User: The target is a DNA-binding transcriptional regulator of the MarR family, and the binder is an 88-residue minibinder.

Target sequence: MDEAERRLRDLERELTLLSRHFVASRGPRIGQSLERSAYVLLTRLEDGGPLTLKELAHTFHVDVSTINRQVSPMLRNGLVERIPDPDGGMARKYRPTASGLERLKADREISLEGTTRLIEATGWADGTADRFVALLVELNAGIEQLEGLNGTRGR

Starting binder: SEEEDKAKRQGLKEVLVDFIIEHADGKDVTADEIMEALDEADDEDVSVEESLAKIALAALDFMEKHGFSPLDALLLVQRVQNFVIFNN

Predicted starting complex, target first:
Amino acid sequence: MDEAERRLRDLERELTLLSRHFVASRGPRIGQSLERSAYVLLTRLEDGGPLTLKELAHTFHVDVSTINRQVSPMLRNGLVERIPDPDGGMARKYRPTASGLERLKADREISLEGTTRLIEATGWADGTADRFVALLVELNAGIEQLEGLNGTRGR
Amino acid sequence: SEEEDKAKRQGLKEVLVDFIIEHADGKDVTADEIMEALDEADDEDVSVEESLAKIALAALDFMEKHGFSPLDALLLVQRVQNFVIFNN
Repeated sequence: MDEAERRLRDLERELTLLSRHFVASRGPRIGQSLERSAYVLLTRLEDGGPLTLKELAHTFHVDVSTINRQVSPMLRNGLVERIPDPDGGMARKYRPTASGLERLKADREISLEGTTRLIEATGWADGTADRFVALLVELNAGIEQLEGLNGTRGR
Repeated sequence: SEEEDKAKRQGLKEVLVDFIIEHADGKDVTADEIMEALDEADDEDVSVEESLAKIALAALDFMEKHGFSPLDALLLVQRVQNFVIFNN
């Protein structure tokens, strides 16, 4: 087995192990005030701007009724608001309210404590985490490109 | 409730069977083979969250045994996490 083949085999092994860790992890939500779905939806709307229920359902690979079931209490609790589509579409879009963003910020700080503990457990020298993030950005972009090539299979 | 927990476990199994079949790309696997593997992992003696994790791990084991790529594994994890997050 040459060195290039061994690197690919090692990469395959590590990606598989990472997937198993993600599936097995129950990550505690101690101290957070938002439901998990609200945290995830608010994060997506903060990062990507206003979206329709259909666009959210597409993003998360769930049906529209599932998204609506999670968004409705967020609307009632004042975490998101419905707006006309800024681009003139017929479906209403959702965006975070100031209250929703404040709650998200508080819960994100708790989530970041877990990320900090993970980085500390690695023992990485200064700068290594920044390089790792840069590599993850490139990997995610590559995965999205490969998914785009396969998207015609009924996604 | 116990009925809601049973529905969650069954719902995840169905999502994962559909995912694995969709990504099988000509591999000689059947929905029945996949479901049998997931049913064996189902454990009603633990919390529903732990049981869902066991079912998802069985799906990963099945895919690894049948030569699915690590990209398929990452996408499966994404489907599991979205299911858990949005069907609470």

Where do they meet?

Model: The site is mostly helical. The binder's helix 3 lies against target S19, R20 and V23, while its helix 4 runs from target E12 and L15 to a largely hydrophobic patch around V40, L41 and F60. All structures and outcomes here come from computation, with nothing measured by experiment. Each variant is compared with the template, the best design so far.

User: What does L60S do in helix 3?

Model: Predicted affinity falls. The binder's leucine rests against target S19, R20 and V23, whereas serine only grazes T16. Nearby, binder L57 also loses contact with target V23. Serine is probably too short and polar to cover this stretch of the target helix.

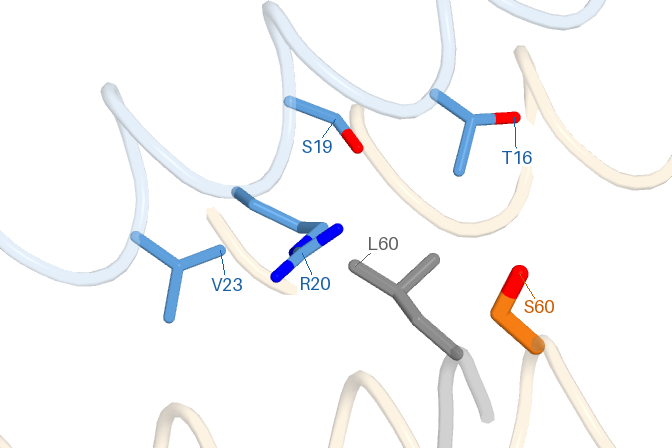
L60S beside target T16, S19, R20 and V23, with the old side chain in gray, the new one in orange and target residues in blue. In every panel, a dashed line is a polar contact in that particular model; the text counts only contacts that most of the models share.

User: What about Q81M, in helix 4?

Model: It comes out behind in the prediction. Glutamine just brushes target F22, and methionine adds only a faint touch on R36. A hydrophobic side chain may bury too little here to make up for the loss of a polar one.

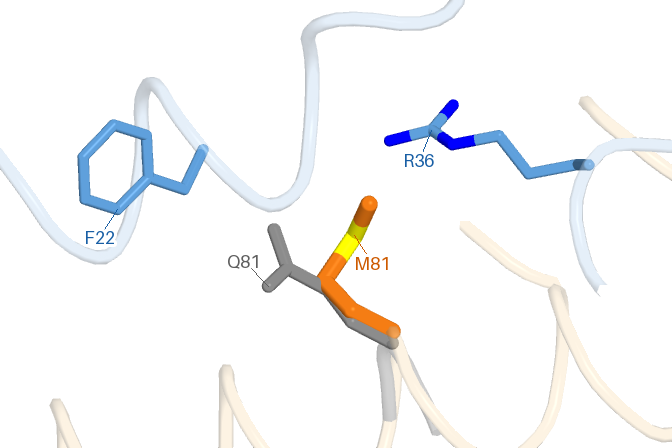
Q81M with target F22 and R36.

User: How does F86L fare, near the end of that helix?

Model: This variant is predicted to bind worse. Phenylalanine nestles among target S37, V40, L41, F60, I67 and Q70. Leucine keeps the backbone hydrogen bond to Q70 and reaches V62, but gives up the packing against V40, I67 and Q70. It seems to fill the patch less fully, and a new backbone hydrogen bond between binder N88 and target Q70 does not compensate.

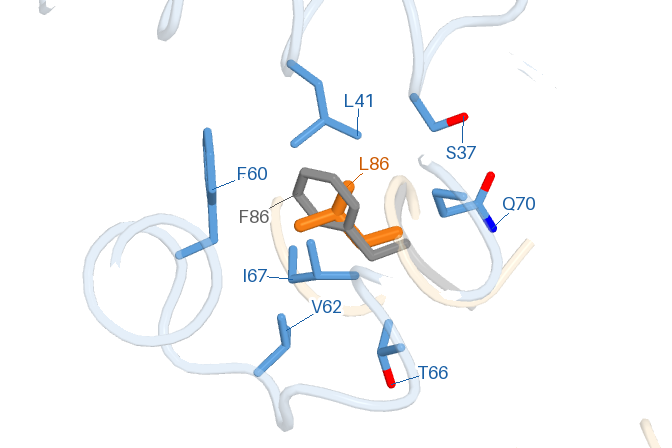
F86L among target S37, L41, F60, V62, I67 and Q70.

User: And P70A, at the other end of helix 4?

Model: Predicted affinity rises, and P70A joins the template. Alanine retains proline's contacts with target E12 and L15 and adds a backbone hydrogen bond to E12. Unlike proline, alanine has a backbone NH to donate, which plausibly accounts for the gain.

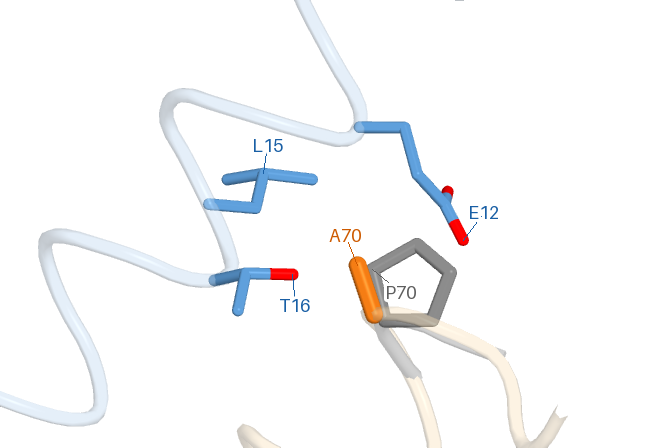
P70A next to target E12, L15 and T16.

User: What happens with F86R?

Model: Predicted affinity falls sharply. In the template, the ring is surrounded by target residues including V40, L41, F60, V62 and I67. Arginine cannot be placed reliably, so its contacts are unknown. A charged group is probably a poor match for such nonpolar surroundings.

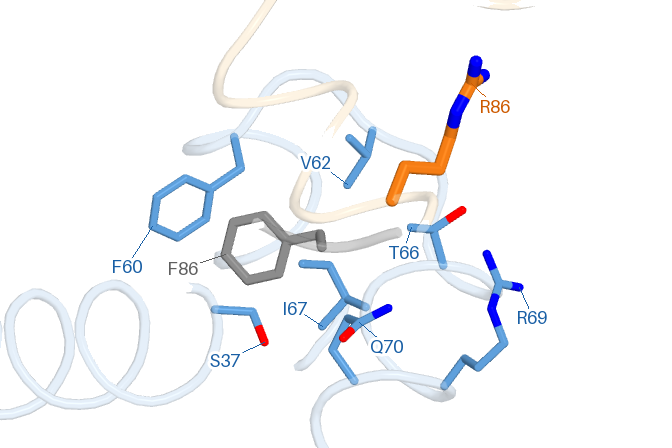
F86R with target S37, F60, V62, I67, R69 and Q70.

User: How does R79L, midway along helix 4, compare?

Model: It is predicted to bind worse. Arginine leans against H61, in a target loop, and hydrogen bonds to it, while leucine finds no lasting partner. Binder F86 also loses its packing against target Q70. The likely cost is the removal of a polar side chain able to reach the histidine.

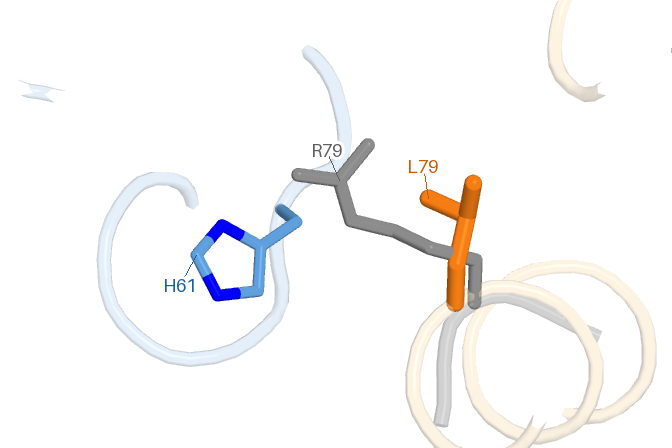
R79L and target H61.

User: What is the effect of Q81L?

Model: Predicted affinity decreases. Leucine, like glutamine, makes only glancing contact with target F22, so the contacts do not explain the difference. Taken with Q81M, the result suggests that this peripheral position suits a polar residue better than a hydrophobic one.

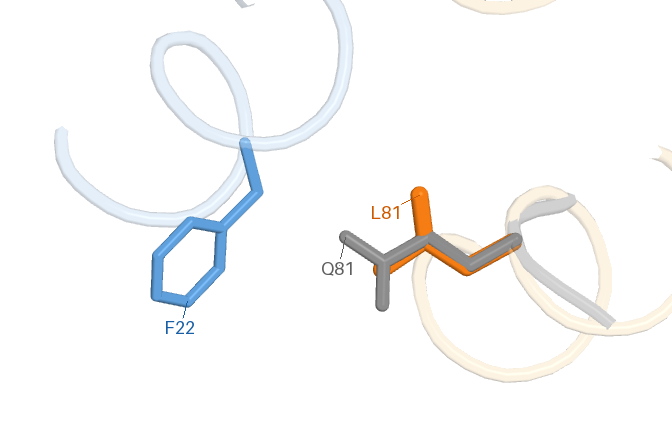
Q81L beside target F22.

User: And Q78M, also in helix 4?

Model: The prediction puts it behind the template. Glutamine lightly touches target H61 and E147, and methionine holds no stable contact with the target. Both of those neighbors are polar, so an amide may suit them better than a greasy chain does.

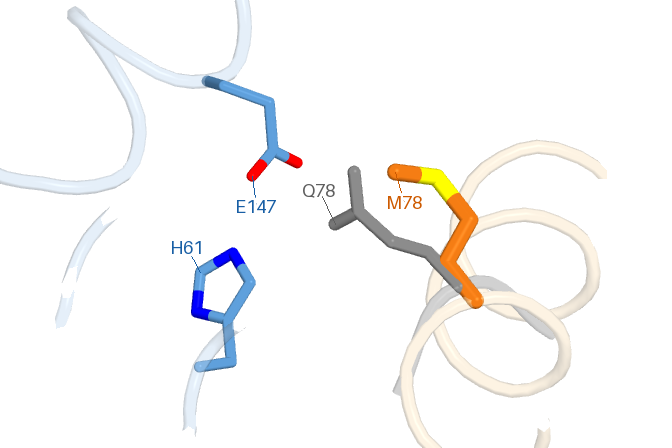
Q78M with target H61 and E147.

User: What does L52Q do in helix 3?

Model: It comes out ahead in the prediction, making the template L52Q/P70A. Neither leucine nor glutamine engages the target consistently, so the contacts offer no explanation. An indirect effect on the binder's own surface or fold is possible.

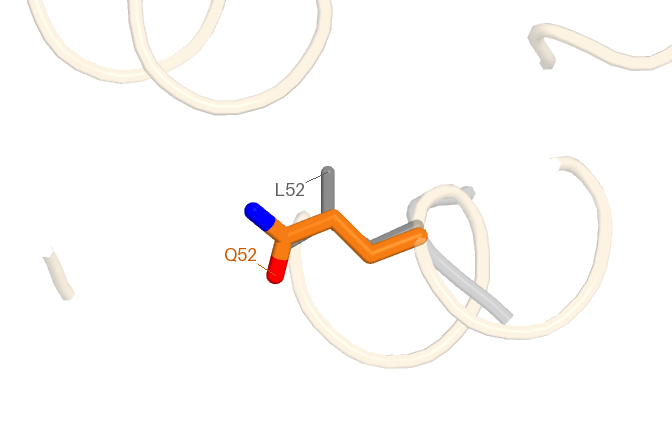
L52Q, with no target residue close enough to be drawn.

User: How does F86I fare?

Model: This variant is predicted to bind far worse. Isoleucine still meets target L41, F60 and V62 and keeps the backbone hydrogen bond to Q70, but the ring's contacts with S37, V40 and I67 disappear. Binder I85 loses target S37 too. Hydrophobicity alone appears insufficient: a short side chain that branches beside the backbone cannot span the same surface as a ring.

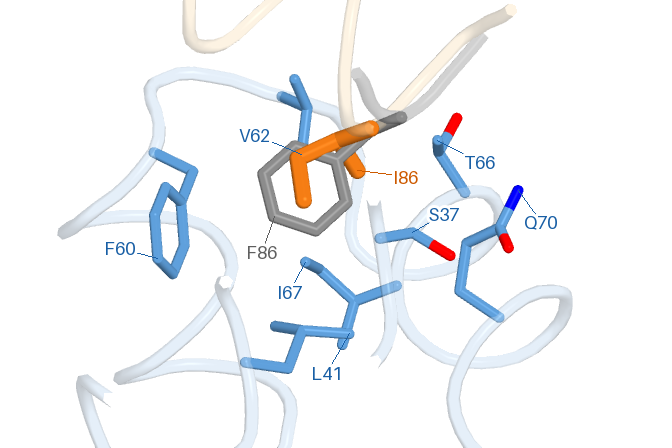
F86I among target S37, L41, F60, V62, I67 and Q70.

User: What about V77P, within helix 4?

Model: Predicted affinity decreases. Proline sits against target S19, F22 and V23 just as valine does, but binder L71 loses contact with target I143. Proline interrupts a helix's backbone hydrogen bonding, so it may distort helix 4 enough to affect packing farther along.

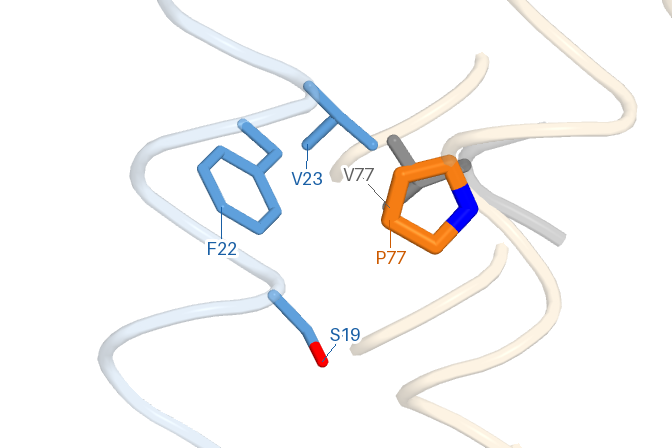
V77P facing target S19, F22 and V23.

User: What comes of reversing a charge with R79E?

Model: Predicted affinity is essentially unchanged, and the template keeps arginine. The hydrogen bond and close contact with target H61 give way to a light touch from glutamate. Neither the positive charge nor that bond seems essential, and a polar side chain near the histidine may be enough.

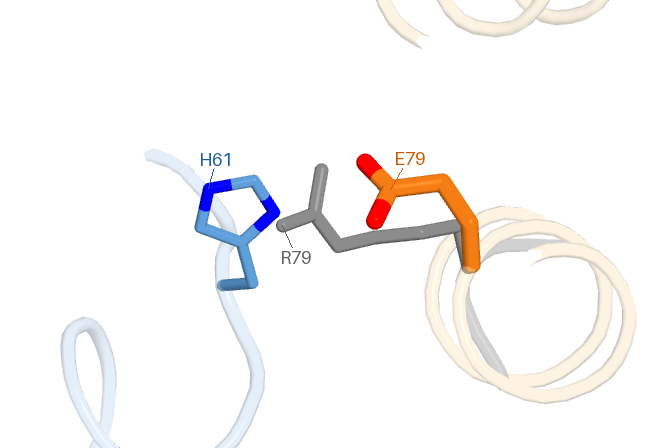
R79E beside target H61.

User: And R79L, now on the L52Q/P70A template?

Model: Once again it comes out behind in the prediction. Arginine's packing and hydrogen bond with target H61 vanish, and leucine forms nothing stable in their place. Since glutamate is tolerated on this same template, leucine's nonpolar character is the more likely problem.

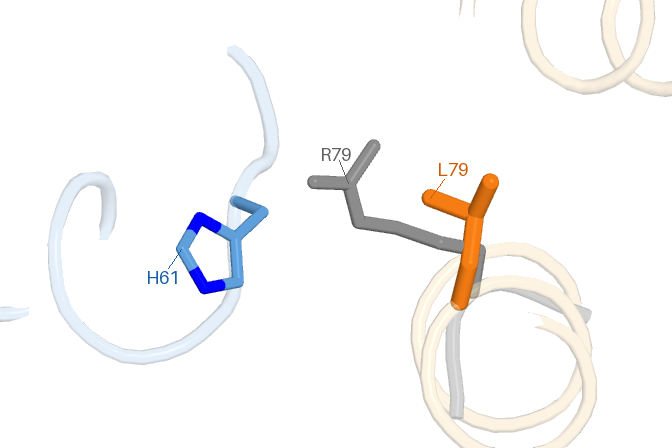
R79L shown with target H61.

User: What does V77I do?

Model: It is predicted to bind worse. Isoleucine keeps valine's contacts with target S19, F22 and V23, and binder V84 picks up target S25. However, binder L60 loses its hold on target S19 and V23. The extra bulk may wedge that surface away from helix 3.

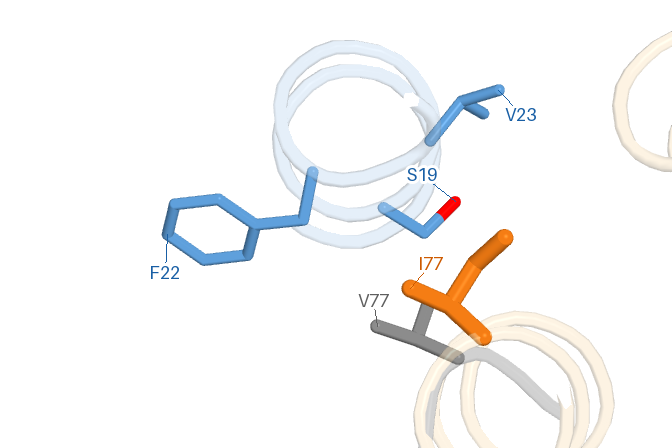
V77I against target S19, F22 and V23.

User: What happens with L57P, in helix 3?

Model: Predicted affinity falls. Leucine lies snugly against target R20 and V23, which proline only skims. Binder A56 also loses target V23, and binder L60 loses target S19. New hydrogen bonds, from the backbone of binder L74 to target S19 and from binder N87 to target T66, do not make up the difference. Proline probably both removes useful hydrophobic surface and disturbs the helix that positions its neighbors.

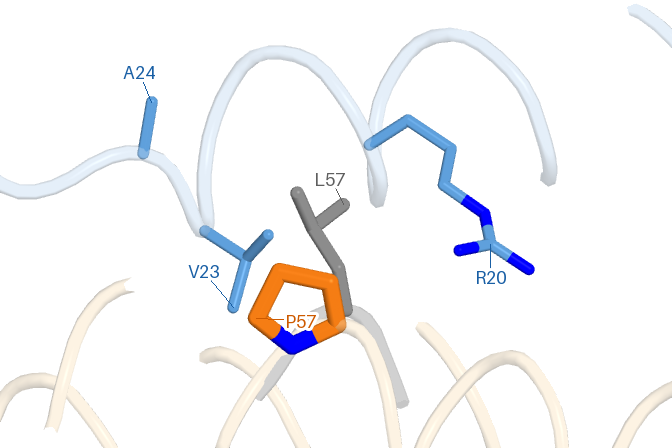
L57P beside target R20, V23 and A24.

User: How about V77A?

Model: Predicted affinity increases, and the mutation is carried forward. Alanine touches target S19 but gives up valine's contacts with F22 and V23. Meanwhile, binder A73 and L74 gain backbone hydrogen bonds to target S19. A small residue that favors helices probably lets the backbone settle closer, which also fits the results for bulkier isoleucine and helix-breaking proline.

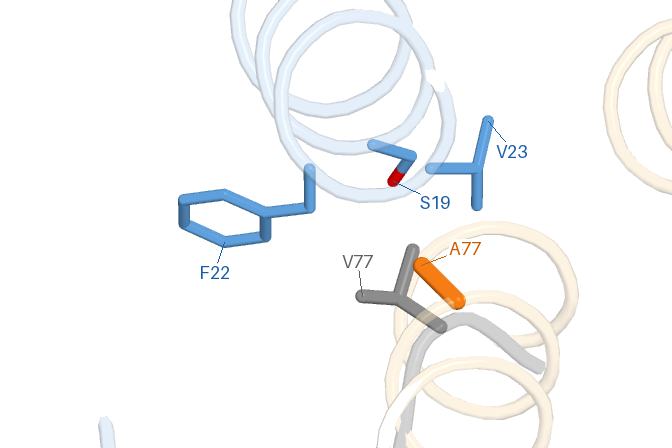
V77A with target S19, F22 and V23.

User: Which design is best overall?

Model: L52Q/P70A/V77A, which is predicted to bind far better than the starting design and whose interface is modelled with confidence.

Final binder: SEEEDKAKRQGLKEVLVDFIIEHADGKDVTADEIMEALDEADDEDVSVEESQAKIALAALDFMEKHGFSALDALLLAQRVQNFVIFNN

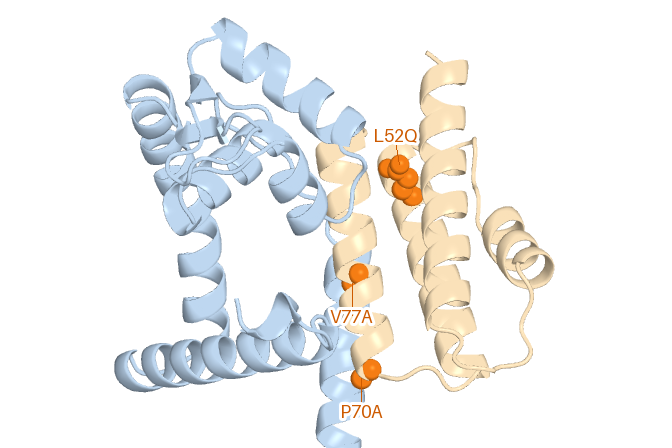
The whole final complex, with the target in pale blue, the binder in pale orange and the side chains of L52Q/P70A/V77A as orange spheres.

User: What does this target want from a binder?

Model: The predictions favor an aromatic ring at binder position 86, filling the patch around target V40, L41, F60, V62 and I67. Leucine does worse there, and isoleucine and arginine far worse. In helix 3, they favor leucines at 57 and 60 against target R20 and V23. Binder D61 and E64 form salt bridges with target R20, and binder L71 and I85 add hydrophobic packing, though no variant tests those positions.

Alanine is favored at binder positions 70 and 77, probably because it lets the backbone of helix 4 hydrogen bond to the target, although the bond to target E12 is not seen in the final model. Polar side chains are preferred at binder positions 78, 79 and 81, with either charge tolerated at 79, and glutamine is preferred over leucine at 52, away from the interface.

The predictions argue against proline within these helices, extra bulk at 77, a small polar residue at 60, and hydrophobic replacements along the edge of the interface, where they find little to pack against.